Designing a minibinder for a DUF1573 domain-containing protein

Our target is a DUF1573 domain-containing protein from Flavobacteriaceae, or possibly one domain of it: MKLKYILVSSLLLAFVFSMAQDKGSLVFDNTVCNYGTLKYGEYAECEFNFTNNGKSDLLINSVKSNSRSLTFKLTDSLILKNQKGKLIVIYDTNDEGPIRKTITIFSDGEPSVYTLSLKGRVLPKP

Our starting design is a 65-residue minibinder: LIFYNFYQQFLKEFEMLQQALEDAADDDEDDEEAVEEVYEEFFKNQMKRFYRMILEHIYNKYFLQ

Modelled complex:
């Protein structure tokens, strides 16, 4: 009799704990994008495709970089379970020289921080 | 408990962020203001995670026993 109540309570607690840990999780097709060699002033964009392969919807809170030479376009901030999304990264090619930049995506998922890399270079102004 | 797990995940994500920023840099001459904004956003995001953790704890306590 008492054992039945202990078993039911344990199962309910395990179920609740499981539900409380449901998080989204982004999986990227690629984490590095290489622009290659760009001409000064050329339009340059990179594309990062991702899927929310987690157990819950995911909200992207922000996208930041260690560089001010980037512009970000995110198709959607809310990524439903099993849905795909896209981050477009435009590089300012008036900034000559090597490209070696980090992009950081902040979300409510697990992990809550995702890092991406940009590589390439911009040729000197003619 | 829940605070311990939060703190361990916080440390893991902080170290991962630091490593990514250092790996990207040729030296210490990244845009300092931009890097500060990355760290500021990291801590803001961790505060959101902390607040969410507290709300989930309250929900579990009052609505699920």
């Amino acid at each position: 009799m008492k054992l039945k109540y202990i078993l039911v309570s344990s199962l309910l607690l395990a179920f609740v704990f499981s539900m409380a840990q449901d998080k989204g999780s982004l999986v990227f097709d690629n984490t590095v994008c290489n622009y290659g060699t760009l001409k000064y002033g050329e339009y340059a964009e990179c594309e990062f495709n991702f899927t929310n392969n987690g157990k819950s919807d995911l909200l992207i809170n922000s996208v930041k970089s260690n560089s001010r030479s980037l512009t970000f376009k995110l198709t959607d901030s809310l990524i439903l379970k099993n849905q795909k999304g896209k981050l477009i990264v435009i590089y300012d090619t008036n900034d000559e020289g090597p490209i070696r930049k980090t992009i950081t995506i902040f979300s409510d998922g697990e992990p809550s921080v995702y890092t991406l890399s940009l590589k390439g270079r911009v040729l000197p102004k003619p | 408990l829940i605070f311990y797990n939060f703190y361990q995940q916080f440390l893991k994500e902080f170290e991962m962020l630091q490593q990514a920023l250092e790996d990207a840099a040729d030296d210490d001459e990244d845009d300092e203001e931009a890097v500060e904004e990355v760290y500021e956003e990291f801590f803001k995001n961790q505060m959101k995670r902390f607040y969410r953790m507290i709300l989930e704890h309250i929900y579990n306590k009052y609505f699920l026993q």

The binder lays two helices across a site made largely of strands and loops. The first runs past the target's V113, T104 and T102. The second stretches from the target's N66 and R68, over F106 and S112, toward the helix carrying V16. All the structures and binding effects here are computed predictions rather than measurements. A script picks the mutations and applies them to the best sequence so far, which we call the working design.

We begin with E to M at position 13 and E to Y at position 41. The binder's E13 hydrogen-bonds to target S112 and touches V113, while its E41 hydrogen-bonds to target S62 and lies against K64 and F106. With these mutations in place, the binder is predicted to underperform the working design badly. The variant cannot be placed reliably, so we have no new contacts to read. Losing hydrogen bonds on both helices may be responsible.

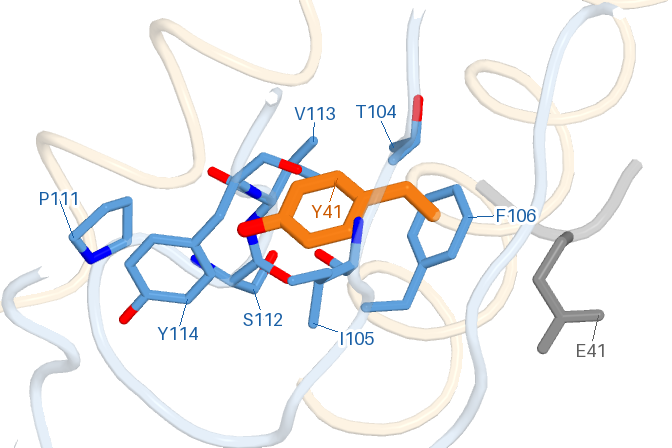
E to Y at position 41, overlaid on the earlier pose near target T104, F106 and V113, with the old side chain gray, the new one orange and the target's residues blue. Here and below, any dashes link polar atoms that lie close in one sampled model; the text counts only contacts that most of the models share.

Next come D to E at position 30, which hydrogen-bonds to target N66, and L to A at position 55, which has no steady partner. This variant is the stronger predicted binder, and we keep both mutations. E30 only grazes target N66, while A55 settles against target M19. The smaller side chain may let the target's helix approach, though we cannot separate the two effects.

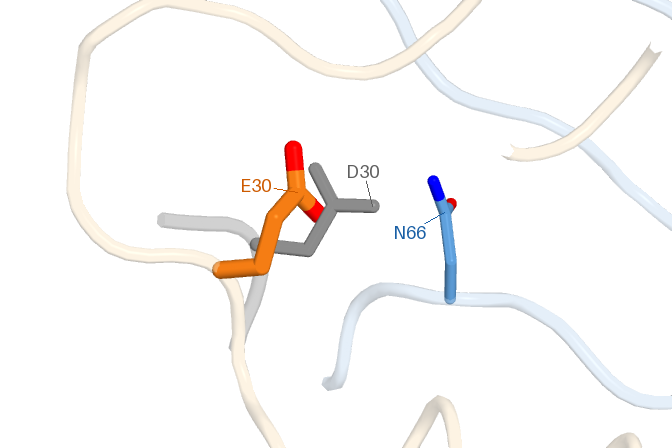
D to E at position 30, beside target N66.

Now take D to T at position 26, a loop residue without a steady contact, and F to L at position 42, whose ring rests on target F106 and V113. Predicted binding worsens sharply, so neither stays. T26 gains a hydrogen bond to target R100, but L42 reaches only target F106. Leucine may cover this hydrophobic patch less fully than phenylalanine.

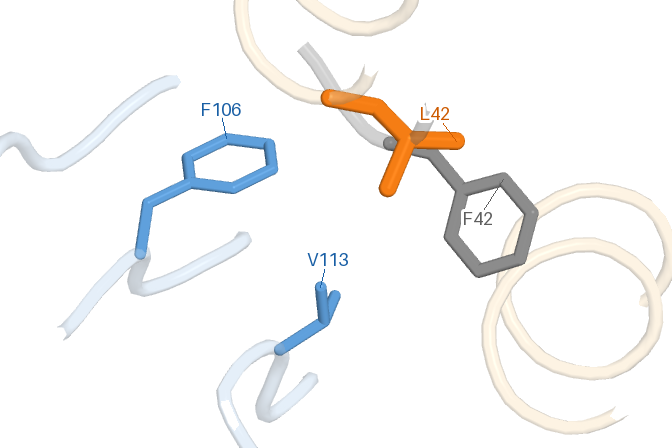
F to L at position 42, with target F106 and V113.

At the end of the first helix we try A to T at position 24, where alanine touches target K101 and T102. With threonine in place, the binder is predicted to outbind the working design, and replaces it. T24 hydrogen-bonds to target N66 and T102, bonds to N66 through its backbone too, and leans on R100 and K101. The binder's D26 and D31 also gain salt bridges to target K101. A small side chain with a hydroxyl seems well suited to linking these polar neighbors.

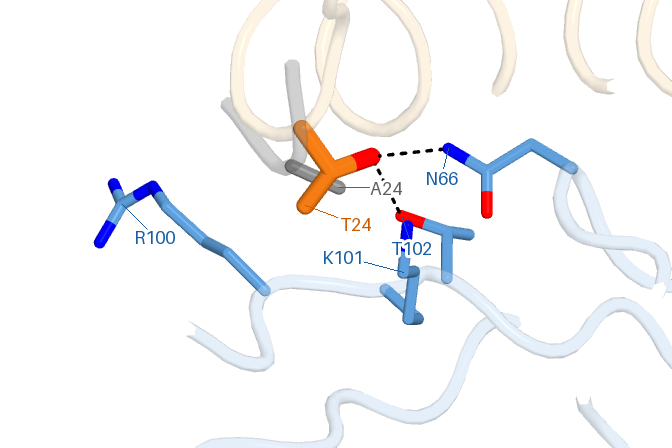
A to T at position 24, among target N66, R100, K101 and T102.

Then we have I to P at position 2, which has no steady target contact, and K to R at position 48, which brushes target N61. This variant is the stronger binder in the prediction, and both mutations carry forward. P2 still has no partner, while R48 packs against target N61. Arginine's broad, flat end may explain the gain, although proline could contribute indirectly.

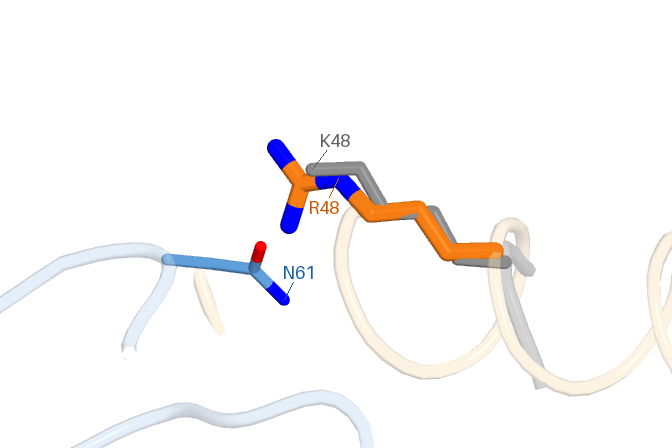
K to R at position 48, beside target N61.

Consider T to E at position 24 with D to T at position 31. The old threonine links target N66 and T102, and the aspartate pairs with target K101. Computed binding worsens, and we drop the pair. E24 hydrogen-bonds to target T102 and the K101 backbone but lets go of N66, which T31 only skims. Losing either the N66 bonds or the salt bridge could account for this.

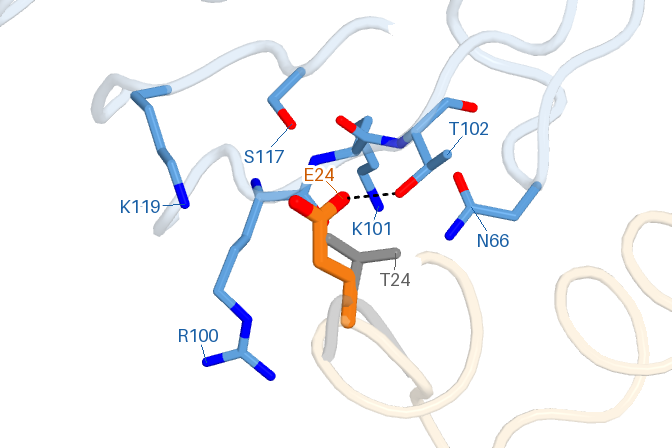
T to E at position 24, near target N66, R100, K101 and T102.

Now come A to L at position 20 and R to K at position 52. The alanine touches target T115, and its backbone bonds to T102. The arginine hydrogen-bonds to the target backbone at M19 and D108, close to K23. With both in place, modelled binding falls far below that of the working design. The pose shifts, L20 contacts target T102 and T115, and K52 merely brushes target Q21. Leucine's bulk may displace the first helix, and lysine probably cannot reproduce arginine's bridge.

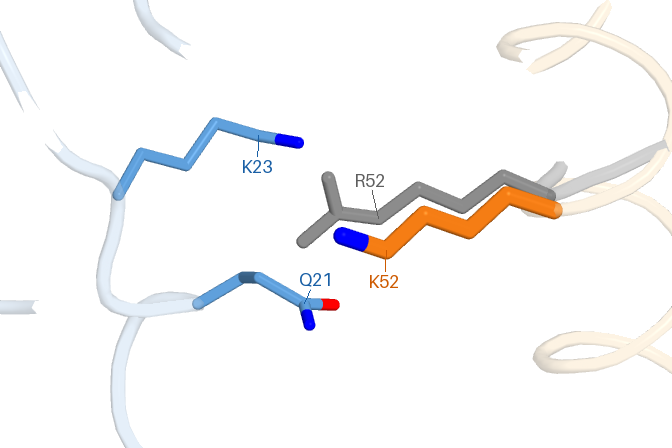
R to K at position 52, near target Q21 and K23, with the old binder overlaid on the new pose.

Next are D to E at position 23, whose backbone bonds to target R100, and H to F at position 57, which lacks a steady partner. The variant is predicted to be neither stronger nor weaker, so the working design stands. The backbone bond survives and F57 finds no partner, suggesting that these side chains matter little.

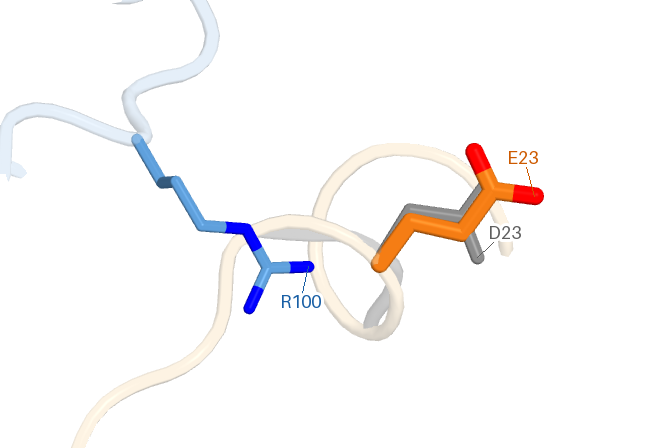
D to E at position 23, beside target R100, with the old binder overlaid on the new pose.

We turn to A to L at position 34 and N to R at position 45. The alanine sits on target N66 and S67. The asparagine touches target F106 and hydrogen-bonds to N61 and the backbone of S107 and S112. Predicted binding worsens greatly, and both are discarded. L34 additionally reaches target R68, while R45 loses the bond to target S112. The pose shifts, costing the binder's E13 and T24 some contacts. Either larger residue might be pushing it out of position.

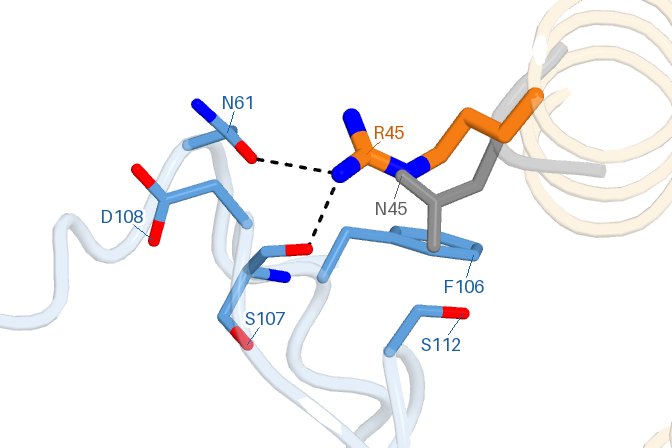
N to R at position 45, among target N61, F106, S107 and S112.

Here is E to P at position 13, replacing the glutamate that hydrogen-bonds to target S112. With proline in place, the binder is expected to underperform the working design, which we retain. P13 touches target V113 instead, the pose moves, and the binder's M16 loses V113. Proline lacks a backbone amide hydrogen, so it may distort the helix.

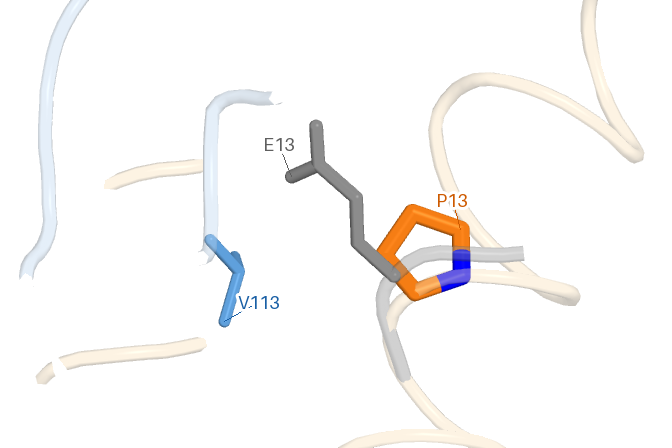
E to P at position 13, beside target V113, with the old binder overlaid on the new pose.

Now we combine E to D at position 13, the partner of target S112, with D to T at position 26, the partner of target K101. This variant comes out about level in predicted binding and is not adopted. Both new residues only graze those partners, so neither interaction seems essential. That also points to L42 as the likelier problem in the earlier variant containing T26.

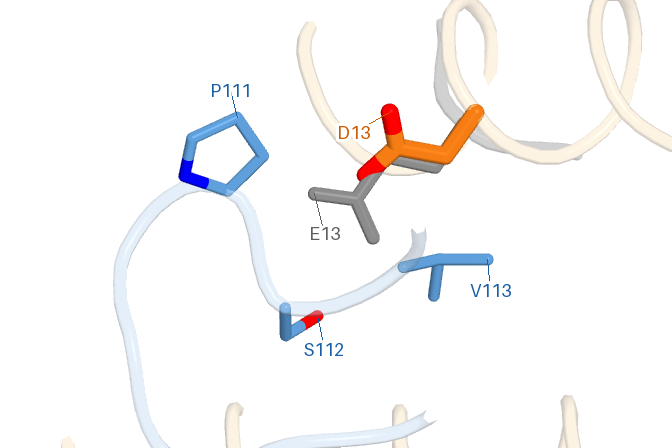
E to D at position 13, near target P111, S112 and V113.

Toward the binder's tail we try Y to V at position 59, which covers target V16 and F17, and F to Y at position 63, which touches target L13. Modelled binding holds, and the working design stays. V59 keeps only target V16, and Y63 keeps target L13. This hydrophobic edge seems tolerant of different shapes.

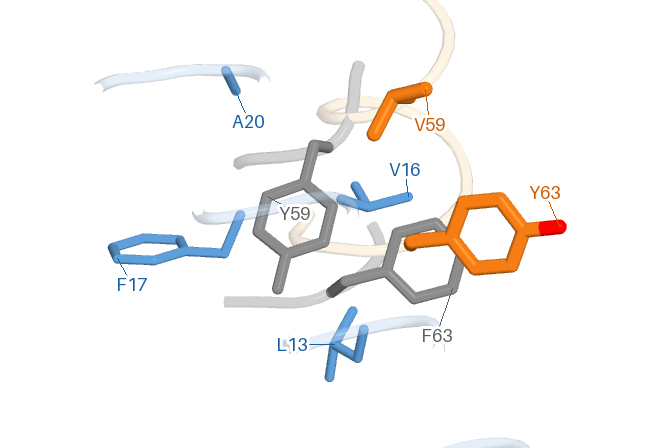
Y to V at position 59 and F to Y at position 63, with target L13, V16, F17 and A20.

Next are F to Y at position 42, on target F106 and V113, and R to K at position 48, on target N61. With these in place, the binder is predicted to trail the working design by a wide margin. Y42 keeps both partners, K48 scarcely reaches target N61, and the binder's E13, M16 and R52 lose contacts. A hydroxyl may sit poorly on that hydrophobic patch, but giving up arginine could also matter.

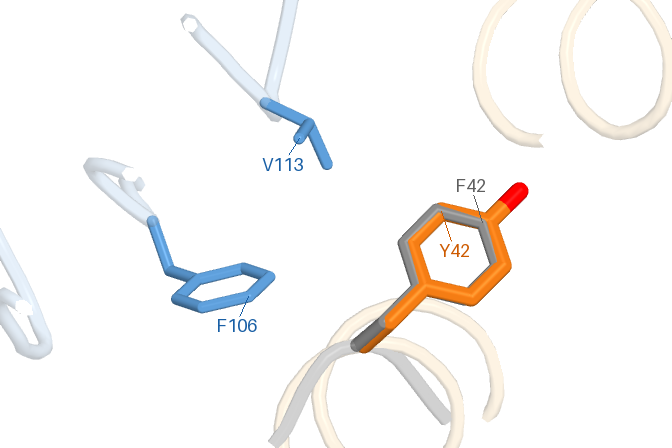
F to Y at position 42, with target F106 and V113.

We revisit A to L at position 34, on target N66 and S67, now with Y to I at position 59, on target V16 and F17. The variant is predicted to bind about equally well, and we keep neither mutation. L34 again adds target R68 as some nearby contacts slip, and I59 retains both partners. Leucine therefore seems tolerable, making R45 the likelier cause of the earlier drop.

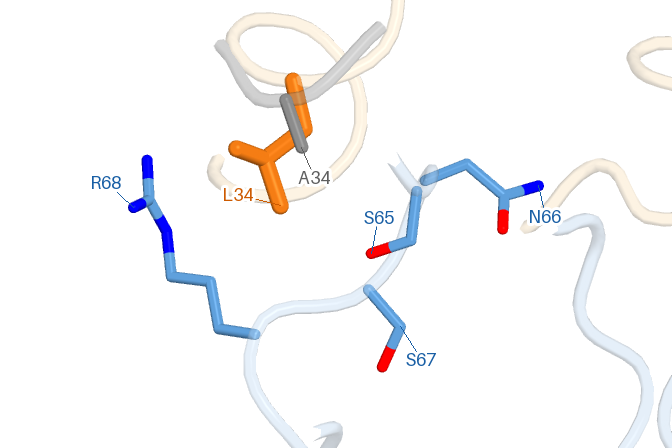
A to L at position 34, along target S65, N66, S67 and R68.

Then come E to W at position 30, which rests on target R68 and bonds to it through the backbone, and R to S at position 49, which lies against target S112. Computed binding worsens steeply, so we set both aside. Neither new residue holds a steady contact, and the binder's T24 loses its backbone bond to target N66. Loosening both target loops together may explain the loss.

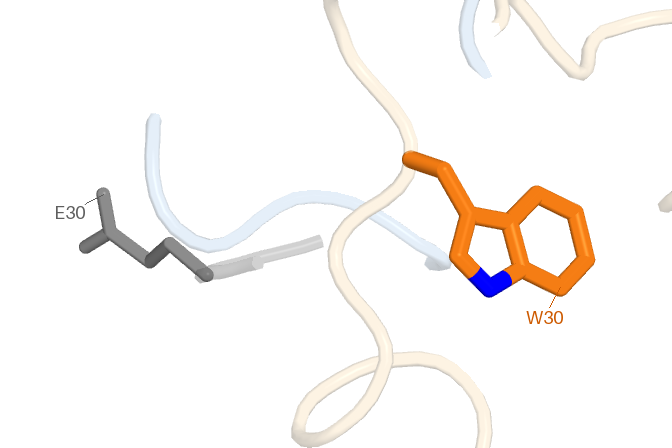
E to W at position 30, with the old binder overlaid on the new pose and no target residue close enough to draw.

Take D to S at position 23, whose backbone bonds to target R100, with V to S at position 38, which packs against target S65. With the serines in place, the binder is expected to fall far short of the working design. S23 keeps its bond, and S38 hydrogen-bonds to the backbone of target S65. That bond may be a poor trade for valine's packing, and either serine could destabilize its helix.

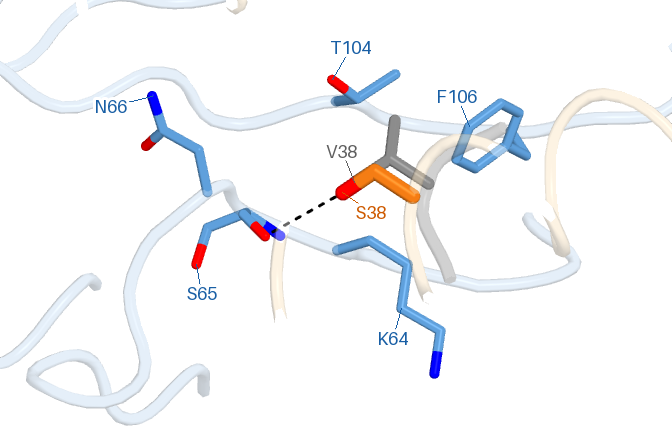
V to S at position 38, near target K64, S65, N66, T104 and F106.

Now we try T to A at position 24, the link between target N66 and T102, and N to H at position 45, which bonds to target N61, S107 and S112. This variant is the weaker predicted binder and is not kept. A24 touches only target K101, while H45 holds target F106 and S112 but loses N61 and S107. Since threonine beats alanine when tested alone, the reversal may be explanation enough.

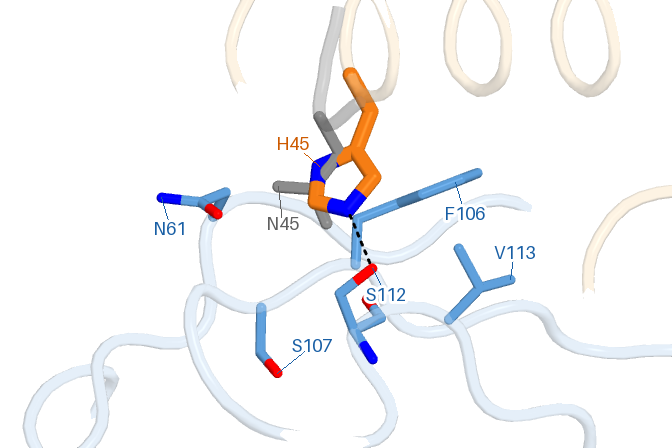
N to H at position 45, among target N61, F106, S107 and S112.

The best design overall carries P2, T24, E30, R48 and A55, has a confidently modelled interface, and is predicted to bind far better than the start: LPFYNFYQQFLKEFEMLQQALEDTADDDEEDEEAVEEVYEEFFKNQMRRFYRMIAEHIYNKYFLQ

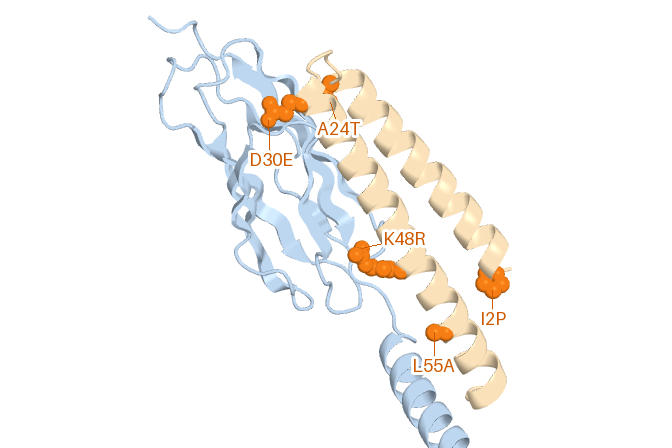
The final complex, with the target pale blue, the binder pale orange and the mutated side chains as orange spheres.

So what does this target want? Most clearly, the predictions favor a small hydrogen-bonding side chain, threonine, at binder position 24, between target N66 and T102. From paired mutations, and so less certainly, they favor the binder's F42 on target F106 and V113, nonpolar V38 against target S65, and compact, polar N45 among target N61, S107 and S112. They also lean toward alanine at binder positions 20 and 55, glutamate at 30 and 41, and arginine at 48, 49 and 52.

Binder positions 26, 34, 57, 59 and 63 appear more forgiving. The predictions argue against proline at 13 and, more tentatively, against bulk at 20 or 30, arginine at 45, serine at 38, and even modest departures from phenylalanine at 42.